The target was a GST C-terminal domain-containing protein from Arabidopsis.

Target sequence: MNVGFVSMARADEKGREVLAEKARELIMYLEKELVGKDYFGGKTVGFLDFVAGSLIPFCLERGWEGIGLEVITEEKFPEFKKWVRNLEKVEIVKDCVPPREKHVEHMNYMTERVRSS

Starting nanobody, numbered sequentially: QVQLQESGGGLVQPGGSLRLSCAASGSISSYNNVGWYRQAPGKQREPVAISLGKGITVYAEPVKGRFTISRDNAQNKVYLQMNSLKPEDTAVYYCWLVDLWDFFFSWGQGTQVTVSS

Predicted complex (target, then binder):
């Protein structure tokens, strides 16, 4: 990740937008799958929700926000955003993820270190 | 970046047991989600088990009650105890790690598990 994160943090505006658009293409598949569901498992959180949650909203998206890249928006991905809000209410998830604002501050700090070296 | 190396795979008869180990090259913290996924010949990769940062575990339905993930953060190790093995458990098993705080993802080279008479 540090190599992948470093590459994203150092990319210019055009390079970041290319990466963001590729990410949005992948997120659109998840958006479509979530239509009519509270979770990937349907009405209750399941195994796939923990796998996807660990990789995307609680890791990748916070990294993207830390480098100043807005990939996932409510306008384009309302079902995905709803899903993240549902996950944040699950007791197990609340106990196991970093506090959002402190985590984004950390990613901002890491970004500044990468860009100033 | 943490490197992961799996071991403990092999050939076992149906009903038997194996314990897979995963050695991490660096520290495993409470913001690390760790887990196992597997890929059988001709099939897509499927997640098997997750250990969340505070020791909460989640399992895919086909392995519930038969497999146990555990972690030893002090020794930088992750384990998968596999009991009551079935031929459909035959696959390459991969350890993976997501660092939520520092935004990186790692996985190992895999270890072969073969369950046959």
């Amino acid at each position: 990740m540090n190599v992948g994160f470093v590459s994203m943090a150092r990319a210019d505006e055009k390079g970041r937008e290319v990466l963001a658009e590729k990410a949005r293409e992948l997120i659109m598949y998840l958006e479509k799958e979530l239509v009519g569901k509270d979770y990937f498992g349907g009405k209750t959180v399941g195994f796939l929700d923990f796998v996807a949650g660990s990789l995307i909203p609680f890791c990748l998206e916070r990294g993207w926000e830390g480098i100043g890249l807005e990939v996932i928006t409510e306008e384009k991905f309302p079902e995905f955003k709803k899903w993240v809000r549902n996950l944040e209410k699950v007791e197990i998830v609340k106990d196991c993820v970093p506090p959002r604002e402190k985590h984004v501050e950390h990613m901002n700090y890491m970004t500044e270190r990468v860009r100033s070296s | 970046q943490v490197q992961l190396q799996e071991s403990g795979g092999g050939l076992v008869q149906p009903g038997g047991s194996l314990r897979l180990s995963c050695a991490a090259s660096g520290s495993i913290s409470s913001y690390n989600n760790v887990g196992w996924y597997r890929q059988a010949p001709g099939k897509q990769r499927e997640p098997v088990a997750i250990s969340l940062g505070k020791g909460i575990t989640v399992y895919a339905e086909p392995v519930k009650g038969r497999f146990t993930i555990s972690r030893d953060n002090a020794q930088n190790k992750v384990y998968l105890q596999m009991n009551s093995l079935k031929p459909e458990d035959t696959a390459v098993y991969y350890c993976w790690l997501v660092d939520l705080w520092d935004f990186f993802f790692s996985w190992g080279q895999g270890t072969q598990v073969t369950v046959s008479s």

All structures and outcomes here were computed, and no affinity was measured.

Round 1 combined Y59R and F105G, and the nanobody's predicted grip on the target neither tightened nor loosened. In CDR2, tyrosine and arginine alike only grazed target F47. In CDR3, glycine gave up the packing of F105 against target L55, which suggested that this contact was dispensable, unless the two substitutions offset each other. The starting design remained the parent.

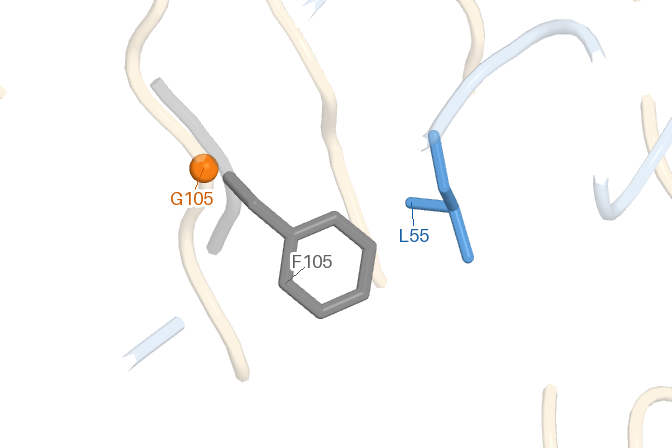
F105G beside target L55, with the old side chain in gray, the new one in orange and target residues in blue. The close-ups each come from a single predicted structure, whose polar contacts are dashed; the description keeps to bonds found in a majority of the models.

Round 2 tested F104M in CDR3, and my read of the prediction was probably no real difference in affinity. Neither side chain made lasting contact with the target, so there was apparently little to gain or lose. The parent was unchanged.

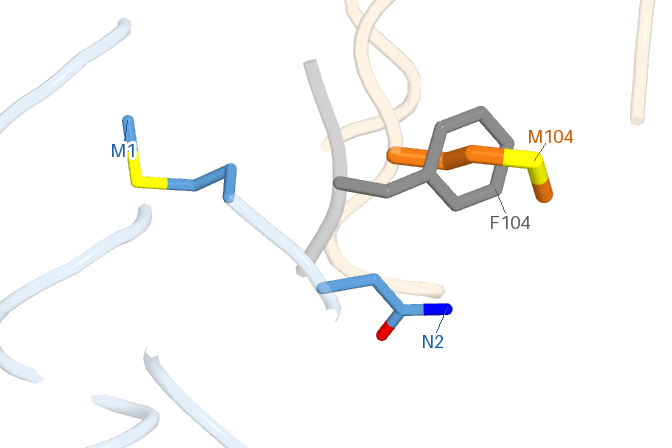
F104M, shown with target M1 and N2.

In round 3, with G53S installed in CDR2, the nanobody was predicted to be a superior binder. Glycine had only brushed target C96, whereas serine hydrogen-bonded to its backbone, and binder Y31 gained packing against target V97. A small hydroxyl side chain seemed well suited to reaching an exposed backbone group without crowding it. This variant became the parent.

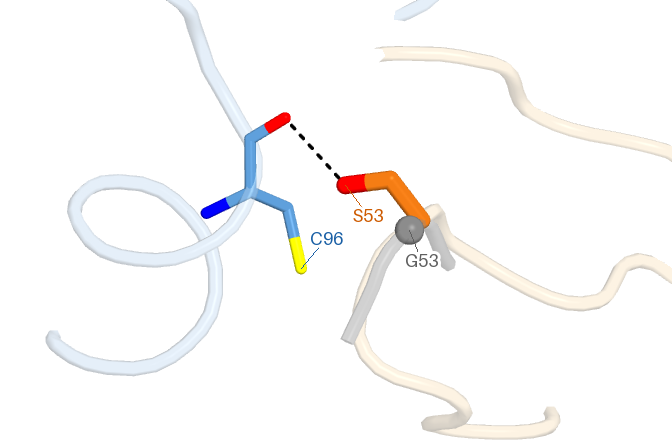
G53S beside target C96.

Round 4 brought V58L, L100Y and F104N, and the modelled grip tightened. Binder L58 kept valine's contact with target F50 but lost F47. At position 100, tyrosine traded target C59 and V97 for F58, added a hydrogen bond to S54, and preserved the packing on P98 and the backbone hydrogen bond to H103. Binder N104 made no lasting contact. Elsewhere, binder I50 gained target V51, while binder D102 lost its hydrogen bond to target H106. A ring with a polar group plausibly suited position 100, but the credit could not be divided. All three substitutions were carried forward.

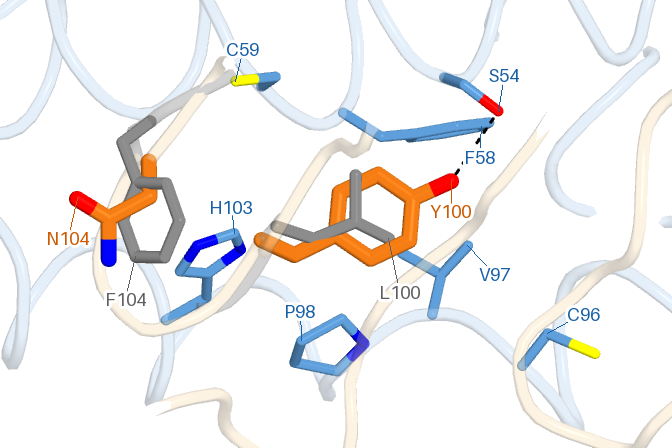
L100Y and F104N, with target S54, F58, C59, V97, P98 and H103.

Round 5 made I50V, L52A and I56V, and the prediction read as a large loss in affinity. All three shortened hydrophobic side chains in CDR2. Binder V50 swapped target V51 for F50, binder A52 left target F50 and C96 for D95, and binder V56 added target E91 and D95 to I92. Despite some new contacts, the hydrogen bonds from binder N33 to target S54 and from binder S53 to target C96 disappeared. Removing so much bulk probably unseated the loop, and the parent was kept.

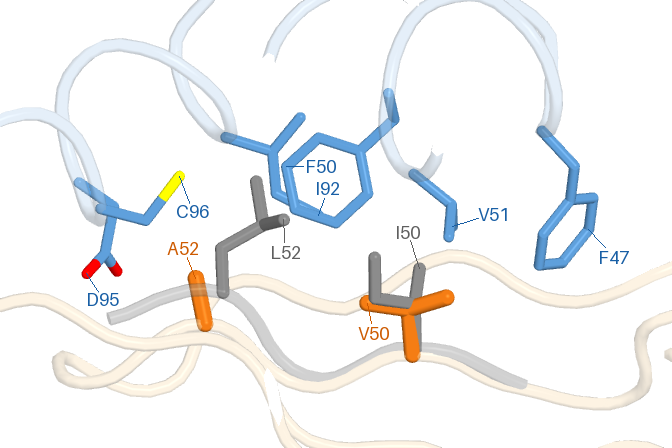
I50V and L52A near target F47, F50, V51, D95 and C96, with the old binder overlaid on the new pose.

In round 6, Y31V, K54Y and F103L gave what was expected to be an inferior binder. The pose shifted. In CDR1, valine lost tyrosine's contacts with target V97 and P98, while binder Y54 spread across target S54, F58 and C96 through P98. Binder L103 retained only target L60, losing F5, C59 and M107, and binder S53 lost its hydrogen bond. With the whole interface rearranged, no single substitution could be blamed, and none was retained.

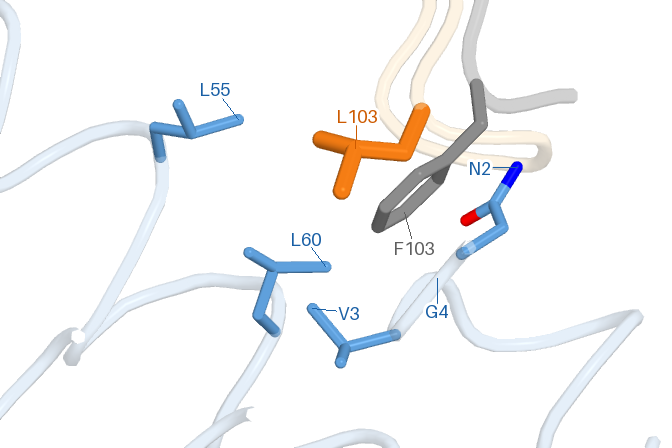
F103L near target L55 and L60, with the old binder overlaid on the new pose.

Round 7 paired Y100H with F105Y, and the predicted grip loosened sharply. Histidine kept the backbone hydrogen bond to target H103 and packed against S54 and V97, but lost F58, P98 and the hydrogen bond to S54. Binder Y105 lay against target L55 as phenylalanine had. Binder S53 and K54 both let go of target C96. The loss could have come from histidine's seating here or from the added hydroxyl beside a leucine. The parent stayed.

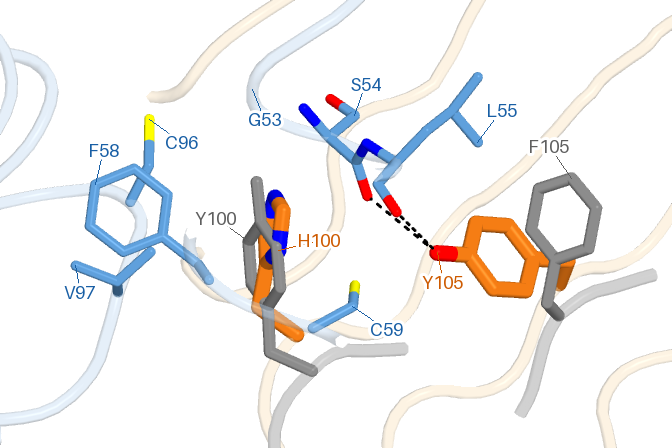
Y100H and F105Y, with target S54, L55, F58 and V97.

Round 8 tested N33H in CDR1, and I read the prediction as a probable loss in affinity. Histidine preserved asparagine's hydrogen bond to target S54 and added packing against it, so the contacts did not explain the result. The larger ring may have fitted less comfortably. N33 was retained.

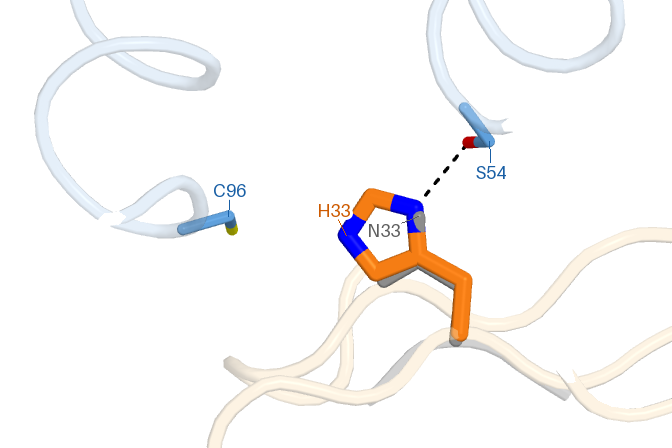
N33H, with target S54 and C96.

In round 9, with S53L, L58I and Y59N installed, the modelled binder was far inferior. Binder L53 could not make serine's hydrogen bond and merely skimmed target C96. Binder I58 added target F47 to F50, and N59 remained peripheral. Binder Y31 also lost target V97 and P98, and binder L52 lost target F50. A bulky nonpolar group at position 53 may have disturbed its neighbours, though it was not tested alone. The parent was kept.

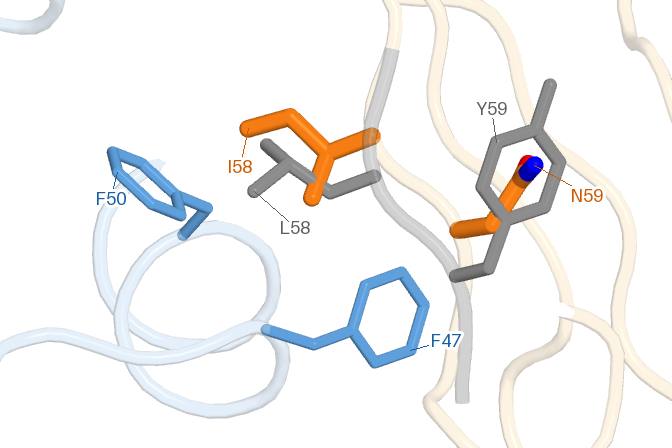
L58I and Y59N, with target F47 and F50.

Round 10 combined I50H and Y100M, and the computed grip loosened greatly. Binder H50 still met target F47 and V51, but placed a polar ring on a hydrophobic surface. Methionine at 100 lost target F58, P98 and the hydrogen bond to S54, and the contacts of binder Y31 and the hydrogen bond of S53 went too. Either substitution could have been responsible, and both were dropped.

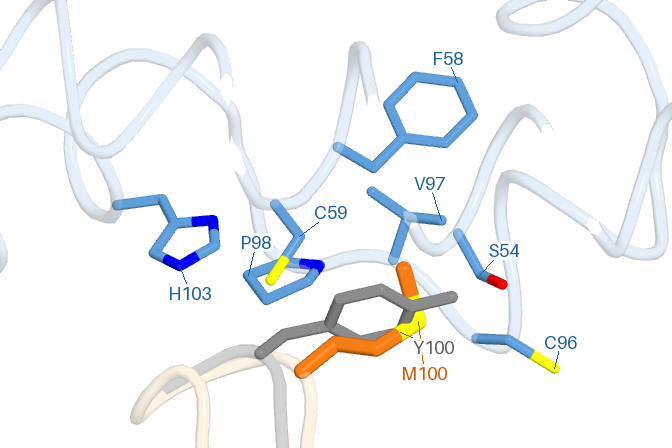
Y100M, with target S54, F58, P98 and H103.

Round 11 made I50V and L58E, and the prediction pointed to a loss in affinity. Valine kept isoleucine's contacts with target F47 and V51, and glutamate lay against target F47 and F50. Contacts were not lost, so a likelier cost was a charge against two phenylalanines, perhaps with thinner packing at binder position 50. The parent stood.

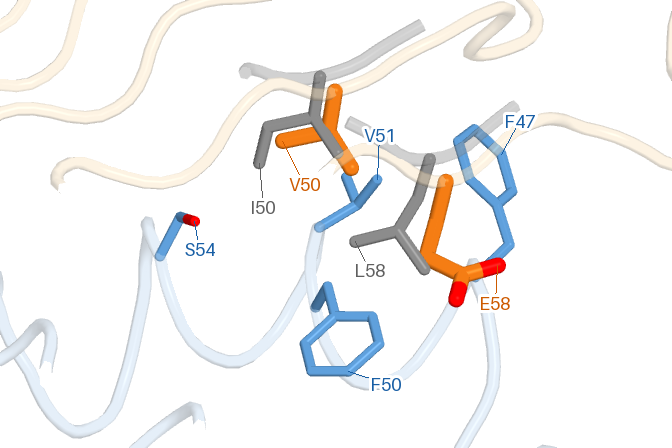
I50V and L58E, with target F47, F50 and V51.

In round 12, I56V, Y59L and Y100H produced a binder predicted to be superior. Binder V56 kept target I92, and L59 still only grazed target F47. Histidine sat differently than in round 7, hydrogen-bonding to the backbone of target S54 and C96 and packing against S54, F58 and C59. Binder Y31 and N33 gained target C96, although binder S53 lost its hydrogen bond there. Histidine's ring nitrogens apparently could link the two stretches of target backbone, depending on the surrounding residues. The three substitutions entered the parent together.

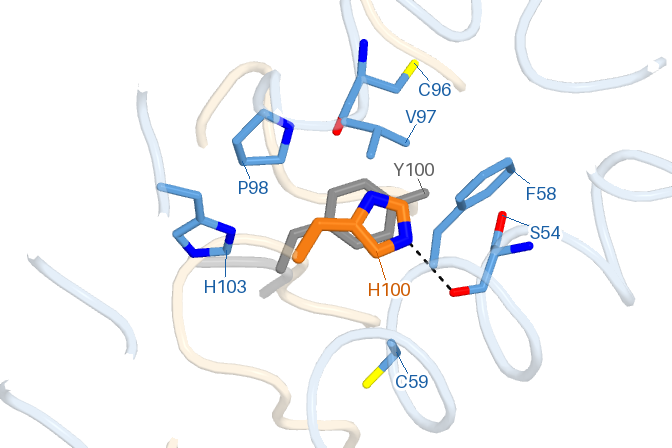
Y100H, with target S54, F58, C59 and C96.

Round 13 tested D102S in CDR3, and the predicted grip loosened markedly. Aspartate had hydrogen-bonded to target H106 and packed against M110, whereas serine scarcely reached H106. Binder N33, I50 and H100 each lost packing as well. The carboxylate probably suited the target histidine and helped position the loop, although round 4 had shown a gain to be possible without that hydrogen bond. D102 was kept.

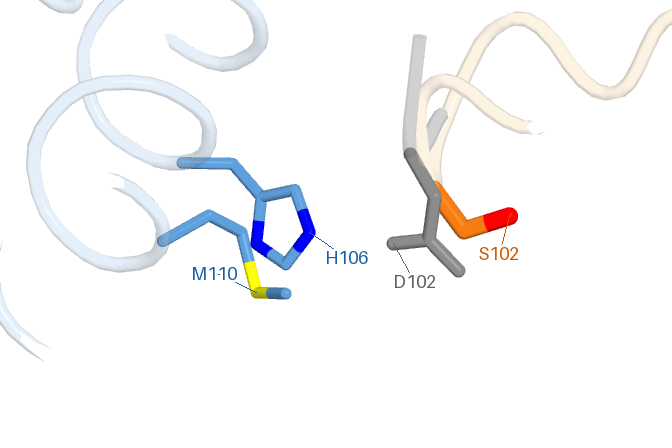
D102S, with target H106 and M110.

Round 14 paired S53T with F103L, and my reading of the prediction was a gain in affinity. Serine had by then only brushed target I92, D95 and C96, and threonine, with its extra methyl group, packed against them. Binder L103 gave up target F5 and G63, kept C59, R62, H103 and M107, and gained M110, a much fuller fit than in round 6. Binder K54 also gained target I92. Closer packing at either site could have explained the gain, and the pair became part of the parent.

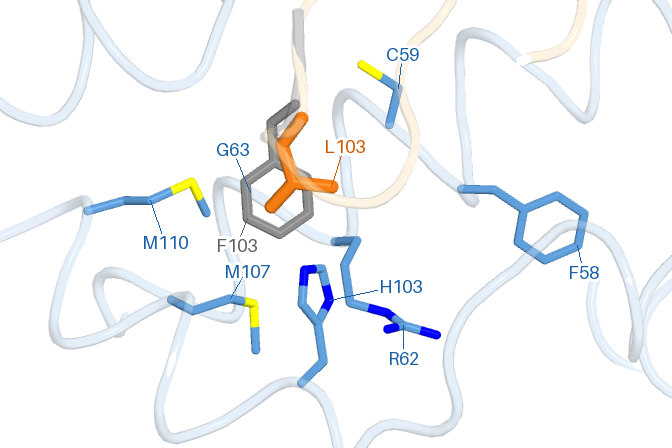
F103L, with target C59, R62, H103, M107 and M110.

In round 15, with L58M and D99I installed, the binder was expected to be far inferior. Methionine kept target F47 and F50 but lost G46. Binder position 99 had no lasting target contact either way, yet binder V98 lost its packing on target S54 and binder H100 lost its hydrogen bond to that residue's backbone. D99 may have supported the shape of CDR3, although its effect was not isolated. The parent was unchanged.

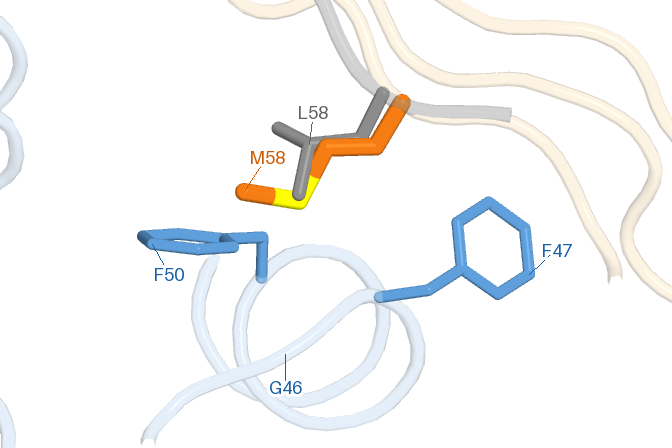
L58M, with target G46, F47 and F50.

Round 16 made H100Y, and the modelled grip loosened substantially. Tyrosine hydrogen-bonded to target S54 and, through the backbone, to H103, but gave up histidine's bonds to the backbone of S54 and C96. It packed against target C96 through P98, the stretch that binder Y31 now lost. This single substitution showed that histidine was favored in this parent, probably because it bridged the backbone while leaving room for Y31. H100 was retained.

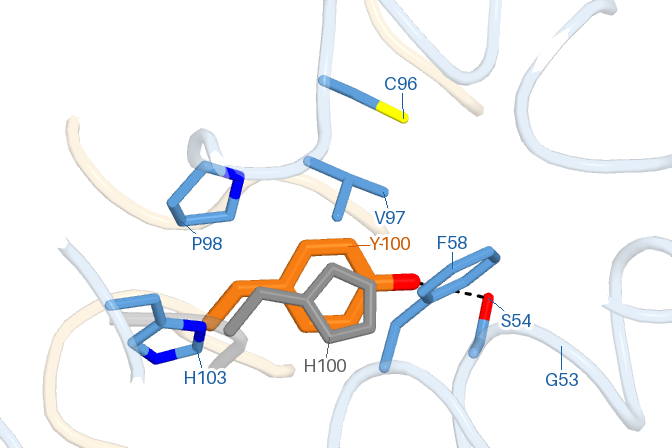
H100Y, with target S54, F58, C96, V97 and P98.

The best design was the round 14 variant, which differed from the start by G53T, I56V, V58L, Y59L, L100H, F103L and F104N. It was predicted to bind far better than the starting nanobody, with a confidently modelled interface.

Final sequence: QVQLQESGGGLVQPGGSLRLSCAASGSISSYNNVGWYRQAPGKQREPVAISLTKGVTLLAEPVKGRFTISRDNAQNKVYLQMNSLKPEDTAVYYCWLVDHWDLNFSWGQGTQVTVSS

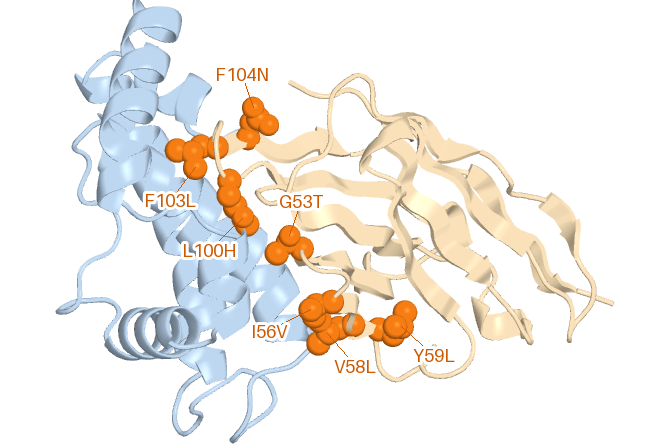
The final complex, with the target in pale blue, the binder in pale orange and the side chains that differ from the start as orange spheres.

The predictions favored hydrophobic cover for target F47, F50, V51 and I92, supplied by binder I50, L52, V56 and L58 with framework P47 and A60. Beside target D95 and C96, they favored a small hydroxyl side chain at binder position 53, next to binder K54, which formed a salt bridge with D95. At the centre, they favored compact hydrogen-bonding groups, with binder N33 meeting target S54 and binder H100 bridging the backbone of target S54 and C96, leaving binder Y31 to cover target C96 through P98. On the target helix bearing H103, H106, M107 and M110, the favored CDR3 presented aromatic W101, acidic D102 and hydrophobic L103. Binder positions 59 and 104 appeared tolerant.

The clearest things to avoid, each predicted to weaken binding on its own, were histidine at binder position 33, serine at 102 and, in the best design, tyrosine at 100. Combined substitutions also argued, less directly, against polar or charged groups at 50 and 58, leucine at 53, replacing Y31 or D99, and trimming several hydrophobic CDR2 side chains at once.